# Reshaping a nanobody against a Beggiatoa DUF4426 protein

A leucine on a loop of the DUF4426 domain-containing protein from Beggiatoa is the landmark of this site, approached by both the framework and the CDR loops of the starting nanobody.

Target sequence: MRVLIYGFYALLLLTVSVKAEQAVFGDYVVHYAAIPTVAIPEEMAKKYQIMQGAHYGLLNVSVFQTAKEGADKAVFANISATMREANGKEQEILLRLVQETGISYVGVFPFREGASLTFTLMVDPNLQGTVQQITFSQSFFSD

Starting nanobody: DVQLVESGGGLVQPGGSLRLSCAASESILSIKLIAWYRQGPGEQRELVAVIFTNGQAGYADSVKGRFTISRDNAKNMVYLLMSNLRPEDTAVYYCNRGRGGPWGQGTQVTVSS

Structure prediction before any mutation:
């Protein structure tokens, strides 16, 4: 592990701390990622009014409907999110809509240095009344 | 359970404007989102616009720039202001909590010269 702090592996360690995943529910695909806000370029954070801080993360969720022809179509969704540390109390992450070239739901959340957070997403793709659950865990570091 | 009642539809010329109203039976502050849908003759119901409790709004590509969704928390009302209307906007319009139902009677909008 001695060479993992090397400049190349420092970039790799940053990418390992940040996961972008997807979940498929019938004709819908939910993309989600949680990243430290310090990893967001300052220009982008200002553009989307994302508060940056050493112990704040950003949750980003997008929902698509699979197309029979052409590209998948971005759709609106009813999304709620919570997080917790192990054996900790759940906290709500307030999501807001960002609609420019696509449809994204973003929320800022606090984290302790090195904490492992478990996220629970409740997603109703295309506002159909069919709620799907996604659970994932990720560790966060300010660097 | 919350009831949502649509009104304000009518006959309008192409290029005209119309404002639809969605009246809620209880405070809309307790409702995470309210959305407008429409259903044209022989078509499936489609999402047109959505508004969240914090006032943020989203629009289908077909109406973006022409339609404006808004909310009045004091009156428990959500509005859809439709501008520059086209014949293809002809439909029954519904407001809903985005839970797949129940659906109201809707309000008819007809765009014709």
């Amino acid at each position: 592990m001695r060479v993992l702090i090397y400049g190349f592996y420092a970039l790799l360690l940053l990418t390992v701390s940040v996961k972008a995943e997807q979940a498929v529910f019938g004709d819908y695909v939910v993309h989600y990622a949680a990243i430290p806000t310090v990893a967001i370029p300052e220009e982008m954070a200002k553009k989307y009014q994302i508060m940056q801080g050493a112990h704040y993360g950003l949750l980003n969720v997008s929902v698509f409907q699979t197309a029979k022809e052409g590209a998948d179509k971005a759709v609106f969704a009813n999304i709620s999110a919570t997080m917790r540390e192990a054996n900790g109390k759940e906290q709500e992450i307030l999501l807001r809509l960002v609609q420019e070239t696509g449809i994204s739901y973003v929320g800022v959340f606090p984290f302790r240095e090195g904490a492992s957070l478990t996220f629970t997403l409740m997603v109703d793709p295309n506002l159909q009344g069919t709620v799907q659950q996604i659970t994932f865990s990720q560790s966060f570091f300010s660097d | 359970d919350v009831q949502l009642v649509e009104s304000g539809g009518g006959l309008v010329q192409p290029g005209g404007s119309l404002r639809l109203s969605c009246a809620a039976s209880e405070s809309i502050l307790s409702i995470k989102l309210i959305a407008w849908y429409r259903q044209g003759p022989g078509e499936q119901r489609e999402l047109v616009a959505v508004i969240f409790t914090n006032g943020q709004a989203g629009y289908a590509d077909s109406v973006k720039g022409r339609f404006t969704i808004s909310r009045d928390n004091a009156k428990n009302m959500v509005y859809l202001l439709m501008s520059n209307l086209r014949p293809e906007d002809t439909a029954v319009y519904y407001c809903n909590r985005g839970r797949g139902g129940p659906w109201g009677q809707g309000t008819q909008v007809t765009v014709s010269s």

Every structure here is predicted, and every verdict on binding is computed from those structures rather than measured. Numbering is sequential along each chain and follows no antibody scheme.

That leucine, target L127, lies against binder L33, L47 and V50, and its backbone hydrogen-bonds to binder Y37. In CDR1, K32 bonds to target N78 and I79. In CDR2, F52 rests on target L97 and Y105, while Q56 and Y59 bond to target L97 and Q99, respectively.

## Trial 1: A35L/Y59E/R99S

A35L/Y59E/R99S is predicted to be very harmful. Originally, binder A35 and R99 only graze the target's L127 loop, and Y59 bonds through its backbone to target Q99. The variant cannot be placed reliably, so the damage is not traceable to one mutation.

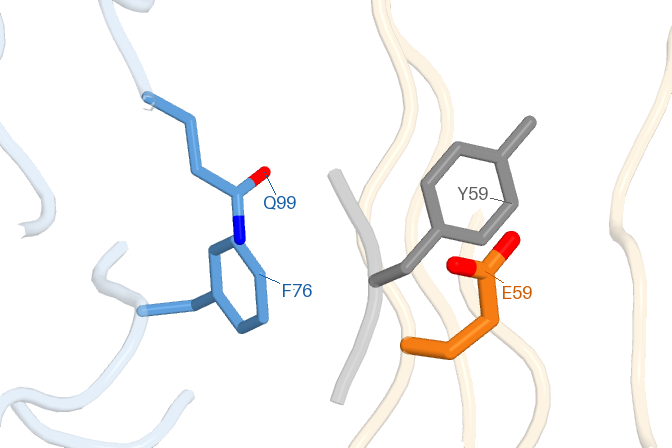
Y59E beside target F76 and Q99, with the old side chain gray, the new one orange and target residues blue. Here and below, any dashes link polar atoms that lie close in one sampled model; the discussion ignores those that don't recur across predictions.

## Trial 2: K32T

With K32T, predicted affinity is far lower. The lysine hydrogen-bonds to target N78 and the backbone of I79, whereas threonine yields no dependable complex. Short and branched near its backbone, it may be unable to reach either partner.

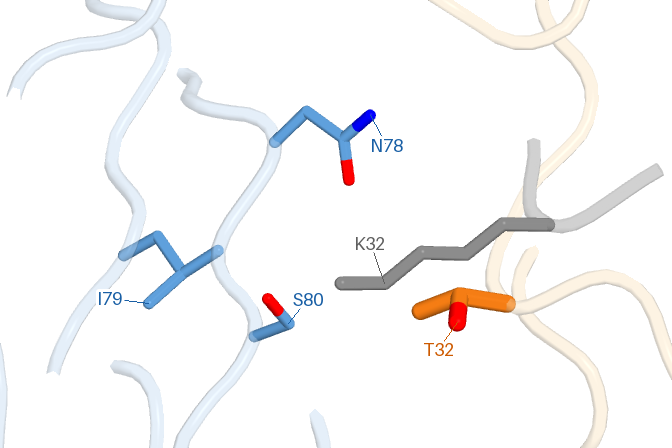
K32T beside target N78, I79 and S80.

## Trial 3: F52G

F52G is predicted to be harmless, though no improvement. Packing against target L97 and Y105 disappears, as do hydrogen bonds from other binder residues to target N78 and L97. Binder K32 gains a salt bridge to target E92, which may compensate. The starting design stays.

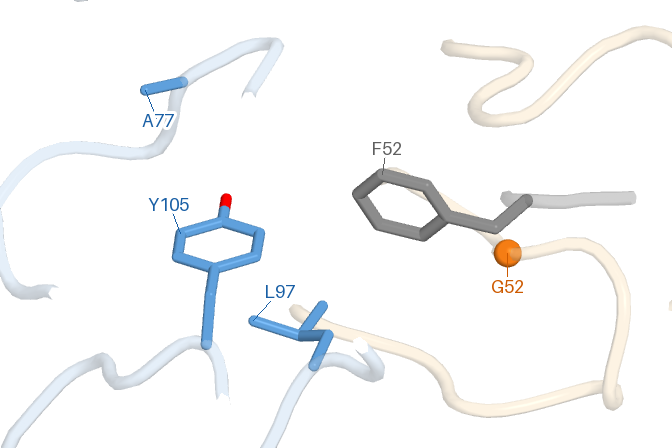
F52G with target A77, L97 and Y105.

## Trial 4: F52H

F52H is expected to hurt badly. Phenylalanine lies against target L97 and Y105, but with histidine the model finds no convincing arrangement. Since glycine is tolerated, lost packing alone cannot explain this; perhaps an ill-matched polar ring costs more than an empty space.

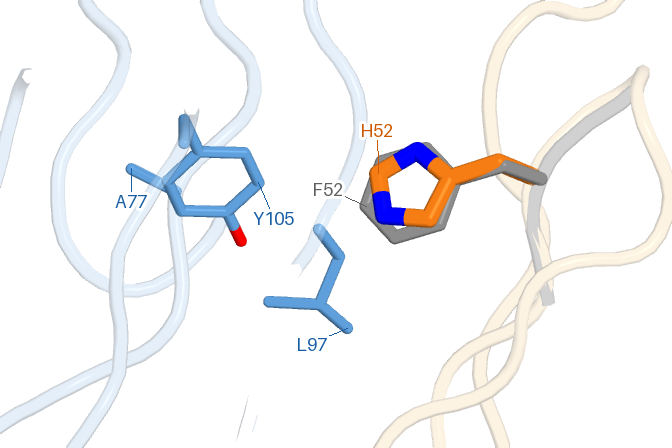
F52H near target A77, L97 and Y105.

## Trial 5: Q56S

The predicted effect of Q56S is strongly positive. Serine gives up glutamine's contact with target R96 but still touches L97 and bonds to its backbone. Binder N54 gains a bond to the backbone of target L95, while binder V50 leaves target L127. The shorter side chain may let CDR2 settle closer to the target's main chain. This becomes the best design so far.

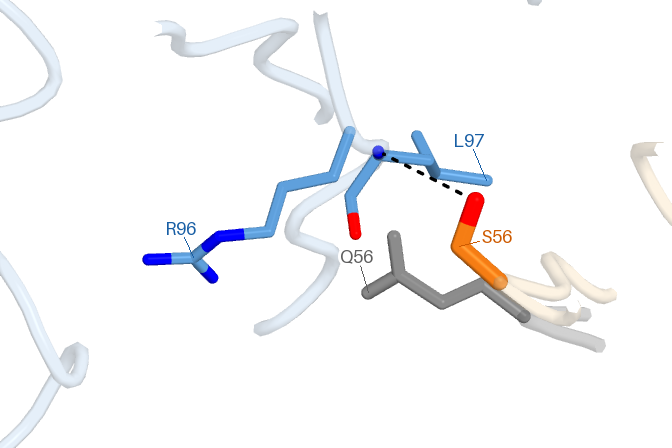
Q56S alongside target R96 and L97.

## Trial 6: F52Y/G98N/G100N

F52Y/G98N/G100N is predicted to be helpful, and all three mutations are carried forward. Tyrosine preserves the ring packing and, now bearing a hydroxyl, bonds to target Y105 and the backbone of A77.

In CDR3, N98 rests on target L127 and G129, which glycine only brushed. Position 100 loses its backbone bond to target L127, but binder R99 gains bonds to target N126. Binder K32 loses its bond to target N78. Either CDR2 or CDR3 could account for the improvement.

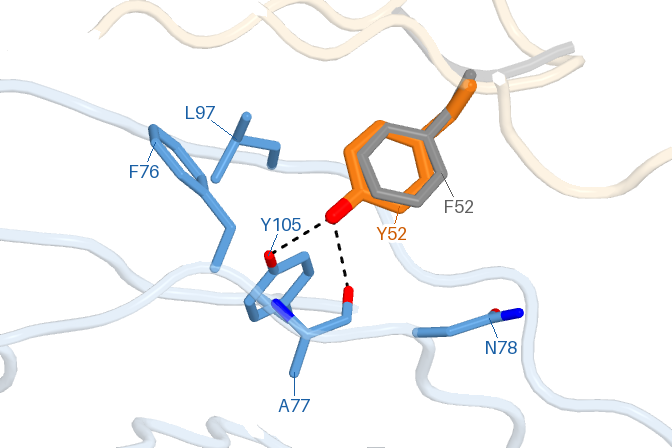
F52Y among target F76, A77, N78, L97 and Y105.

## Trial 7: Y52W

Y52W makes the nanobody much less likely to bind, by the model. Tryptophan still touches target Y105 but loses tyrosine's bonds to A77 and Y105 and its packing on L97. The larger ring, with no hydroxyl, probably fits this spot poorly.

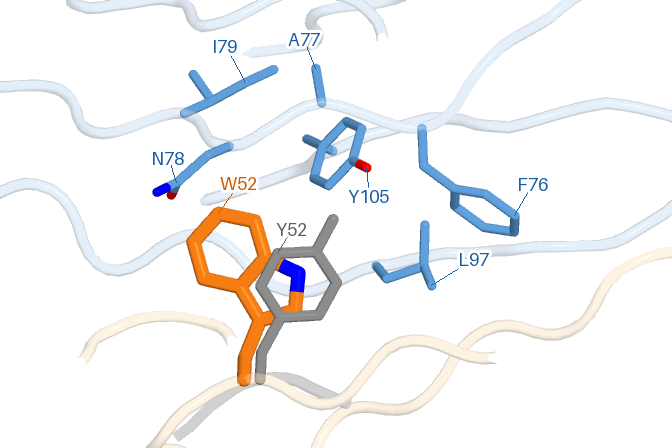
Y52W with target F76, A77, N78, I79, L97 and Y105.

## Trial 8: V50Y

Predicted affinity drops sharply with V50Y. Valine sits against target F76, and the tyrosine variant has no trustworthy placement. A space suited to a compact hydrophobic side chain may be too tight for an aromatic ring.

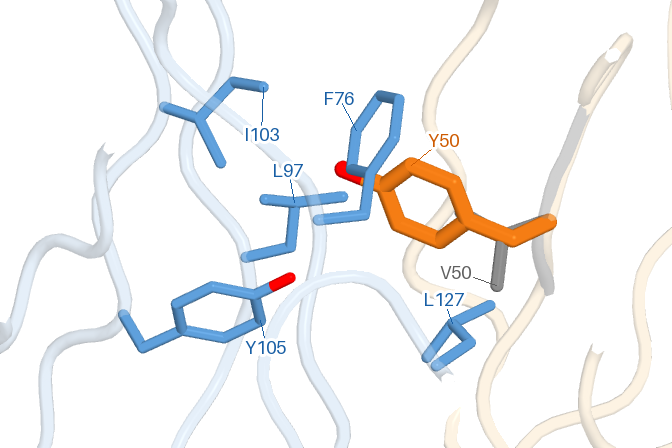
V50Y laid onto the earlier design's pose, with target F76, L97, I103, Y105 and L127.

## Trial 9: A35P/N98S/R99P

A35P/N98S/R99P has a strongly negative predicted effect. Binder P35 gains packing on target L127, but S98 loses asparagine's hold on that loop. Binder P99 still touches target L127 and Q128, yet arginine's bonds to N126 and the L127 backbone vanish. Proline has no hydrogen-bond donor and restricts backbone shape, a plausible cause, though no mutation is tested alone.

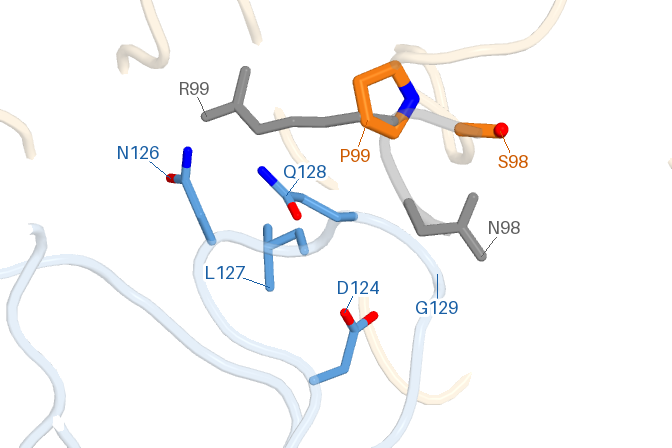
R99P and N98S by target D124, N126, L127, Q128 and G129.

## Trial 10: V50G/Y52N/G58F

V50G/Y52N/G58F is expected to hurt greatly, and no reliable complex emerges. The mutations remove the valine touching target F76 and the ring touching target L97 and Y105. They also add bulk where binder G58 skims target F76, L97 and Q99. Lost packing and crowding could both contribute.

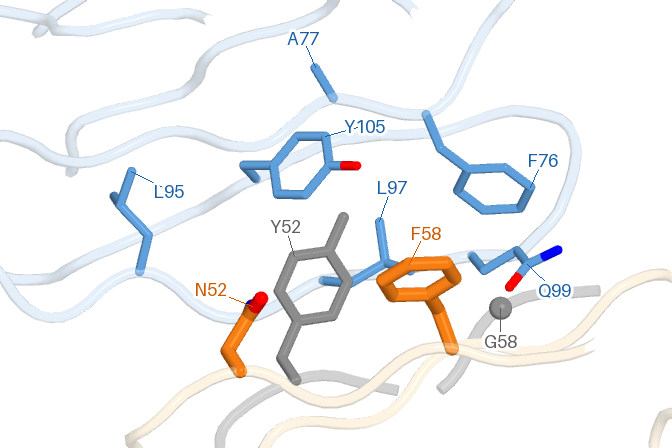
G58F and Y52N with target F76, A77, L95, L97, Q99 and Y105.

## Trial 11: Y52F/N54E/G58Y

By the model, Y52F/N54E/G58Y is far less likely to bind. Its placement is uncertain, leaving no clear counterpart to the bonds from binder Y52 to target A77 and Y105, or from N54 to target L95. Phenylalanine served at 52 earlier, so suspicion leans toward the new charge at 54 or the bulk at 58.

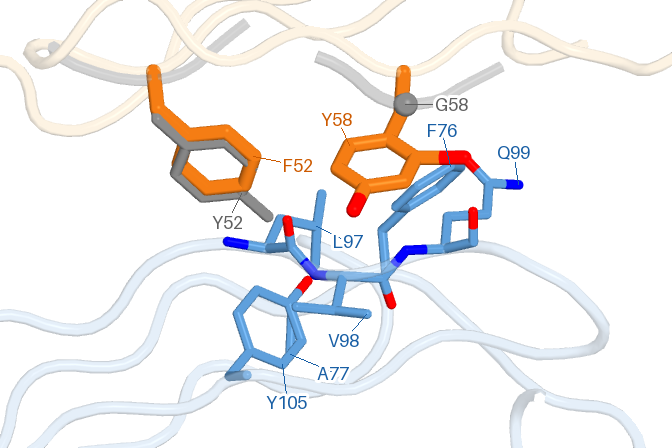
Y52F and G58Y near target F76, A77, L97, V98, Q99 and Y105.

## Trial 12: K32N/L33A/T53N

Predicted affinity is higher with K32N/L33A/T53N, which becomes the best design so far. Binder N32 gives up lysine's bond to target I79 but restores one to N78; its amide may offer a geometry that threonine could not. Binder A33 stays against target N78 and releases L127, while position 53 makes no lasting contact before or after. Framework K64 gains a bond to the backbone of target Q99. The credit belongs to the set.

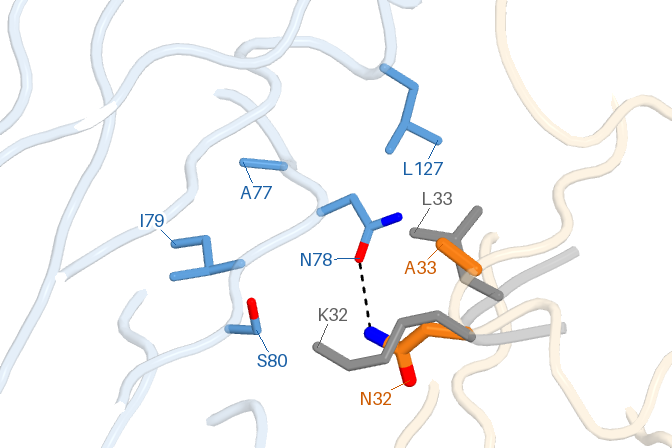
L33A and K32N beside target A77, N78, I79, S80 and L127.

## Trial 13: N54A

N54A leaves predicted affinity essentially unchanged and is not kept. Asparagine's bond to the backbone of target L95 gives way to a glancing contact. That bond appeared with Q56S but seems dispensable here.

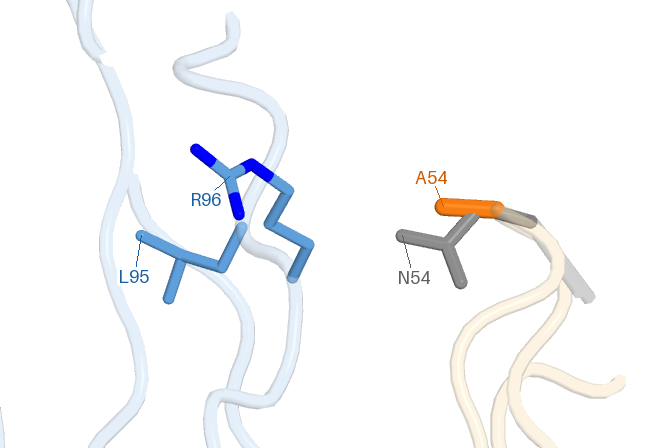
N54A next to target L95 and R96.

## Trial 14: V50W/Y52F/G58L

V50W/Y52F/G58L is predicted to be severely harmful. Binder V50 and G58, both near target F76, grow much larger, and position 52 loses the hydroxyl suited to bonding target A77 and Y105. Crowding would agree with earlier trials, but there is no credible pose to confirm it.

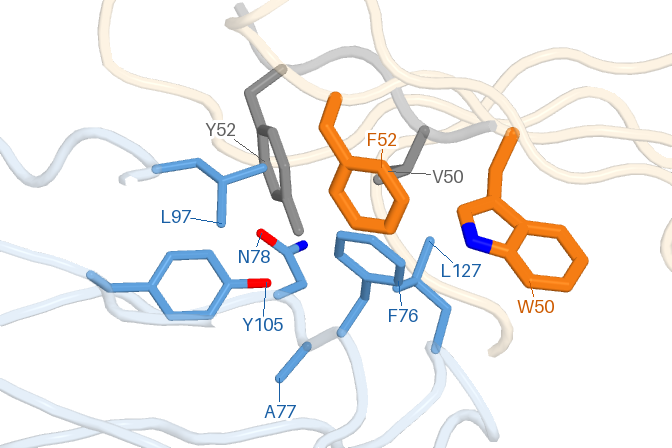
Y52F and V50W among target F76, A77, N78, L97, Y105 and L127.

## Trial 15: Y52W/S56A/Y59W

For Y52W/S56A/Y59W, the predicted effect is large and negative. Binder W52 touches target F76, L97 and Y105 and bonds to N78, but tyrosine's bonds are gone. Binder A56 loses serine's grip on target L97, while W59 retains the backbone bond to target Q99. Extra aromatic packing apparently cannot replace the lost polar contacts.

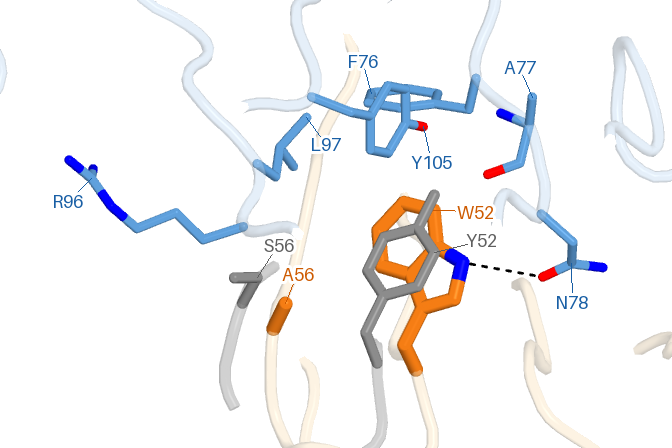
Y52W and S56A with target F76, A77, N78, R96, L97 and Y105.

## Trial 16: Y59R/R99H/N100G

Y59R/R99H/N100G gives much lower predicted affinity, and the model cannot settle on a complex. Beforehand, binder Y59 bonds to target Q99, N100 only skirts target Q128 and G129, and R99 bonds to target N126 and L127. Histidine may lack arginine's reach, though the other mutations could matter too.

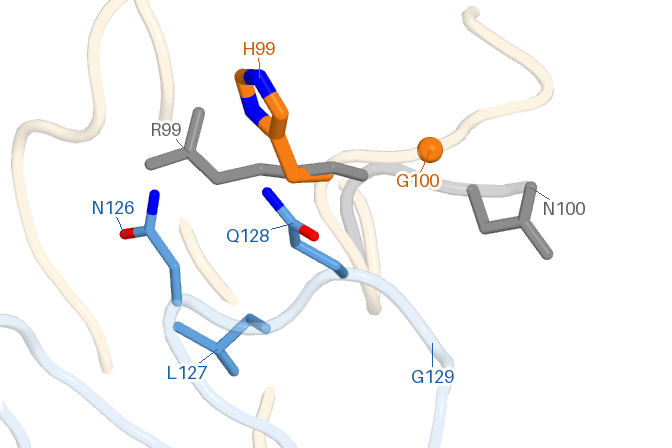
R99H and N100G by target N126, L127, Q128 and G129.

## What this target wants from a binder

The best design overall comes from trial 12. It carries K32N/L33A/F52Y/T53N/Q56S/G98N/G100N, and its predicted affinity is far above that of the start.

Final nanobody: DVQLVESGGGLVQPGGSLRLSCAASESILSINAIAWYRQGPGEQRELVAVIYNNGSAGYADSVKGRFTISRDNAKNMVYLLMSNLRPEDTAVYYCNRNRNGPWGQGTQVTVSS

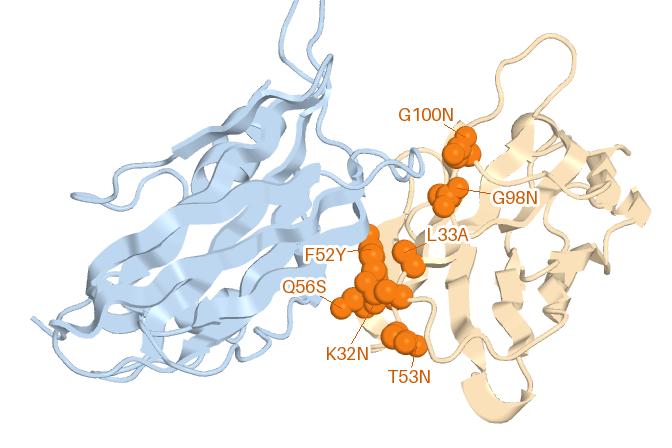
The final complex, with the target pale blue, the binder pale orange and side chains that differ from the start as orange spheres.

In CDR2, the predictions favor serine at 56, bonding to the backbone of target L97; this is the only gain isolated to one mutation. They also favor tyrosine at 52, which combines ring packing on target Y105 with bonds to Y105 and A77. Aliphatic L47 and V50 cover target F76, with L47 also meeting L127.

In CDR1, asparagine at 32 and alanine at 33 suit target N78. In CDR3, asparagine at 98 and arginine at 99 hold the target's N126 to G129 loop. Both preferences rest on grouped mutations. Binder position 54 tolerates alanine.

The predictions disfavor threonine at 32, histidine or tryptophan at 52, and tyrosine at 50. Bulk at 58 and replacement of R99 also look risky, although both appear only in combinations. Overall, the modelled site favors well-placed hydrogen bonds, many to its backbone, over larger side chains.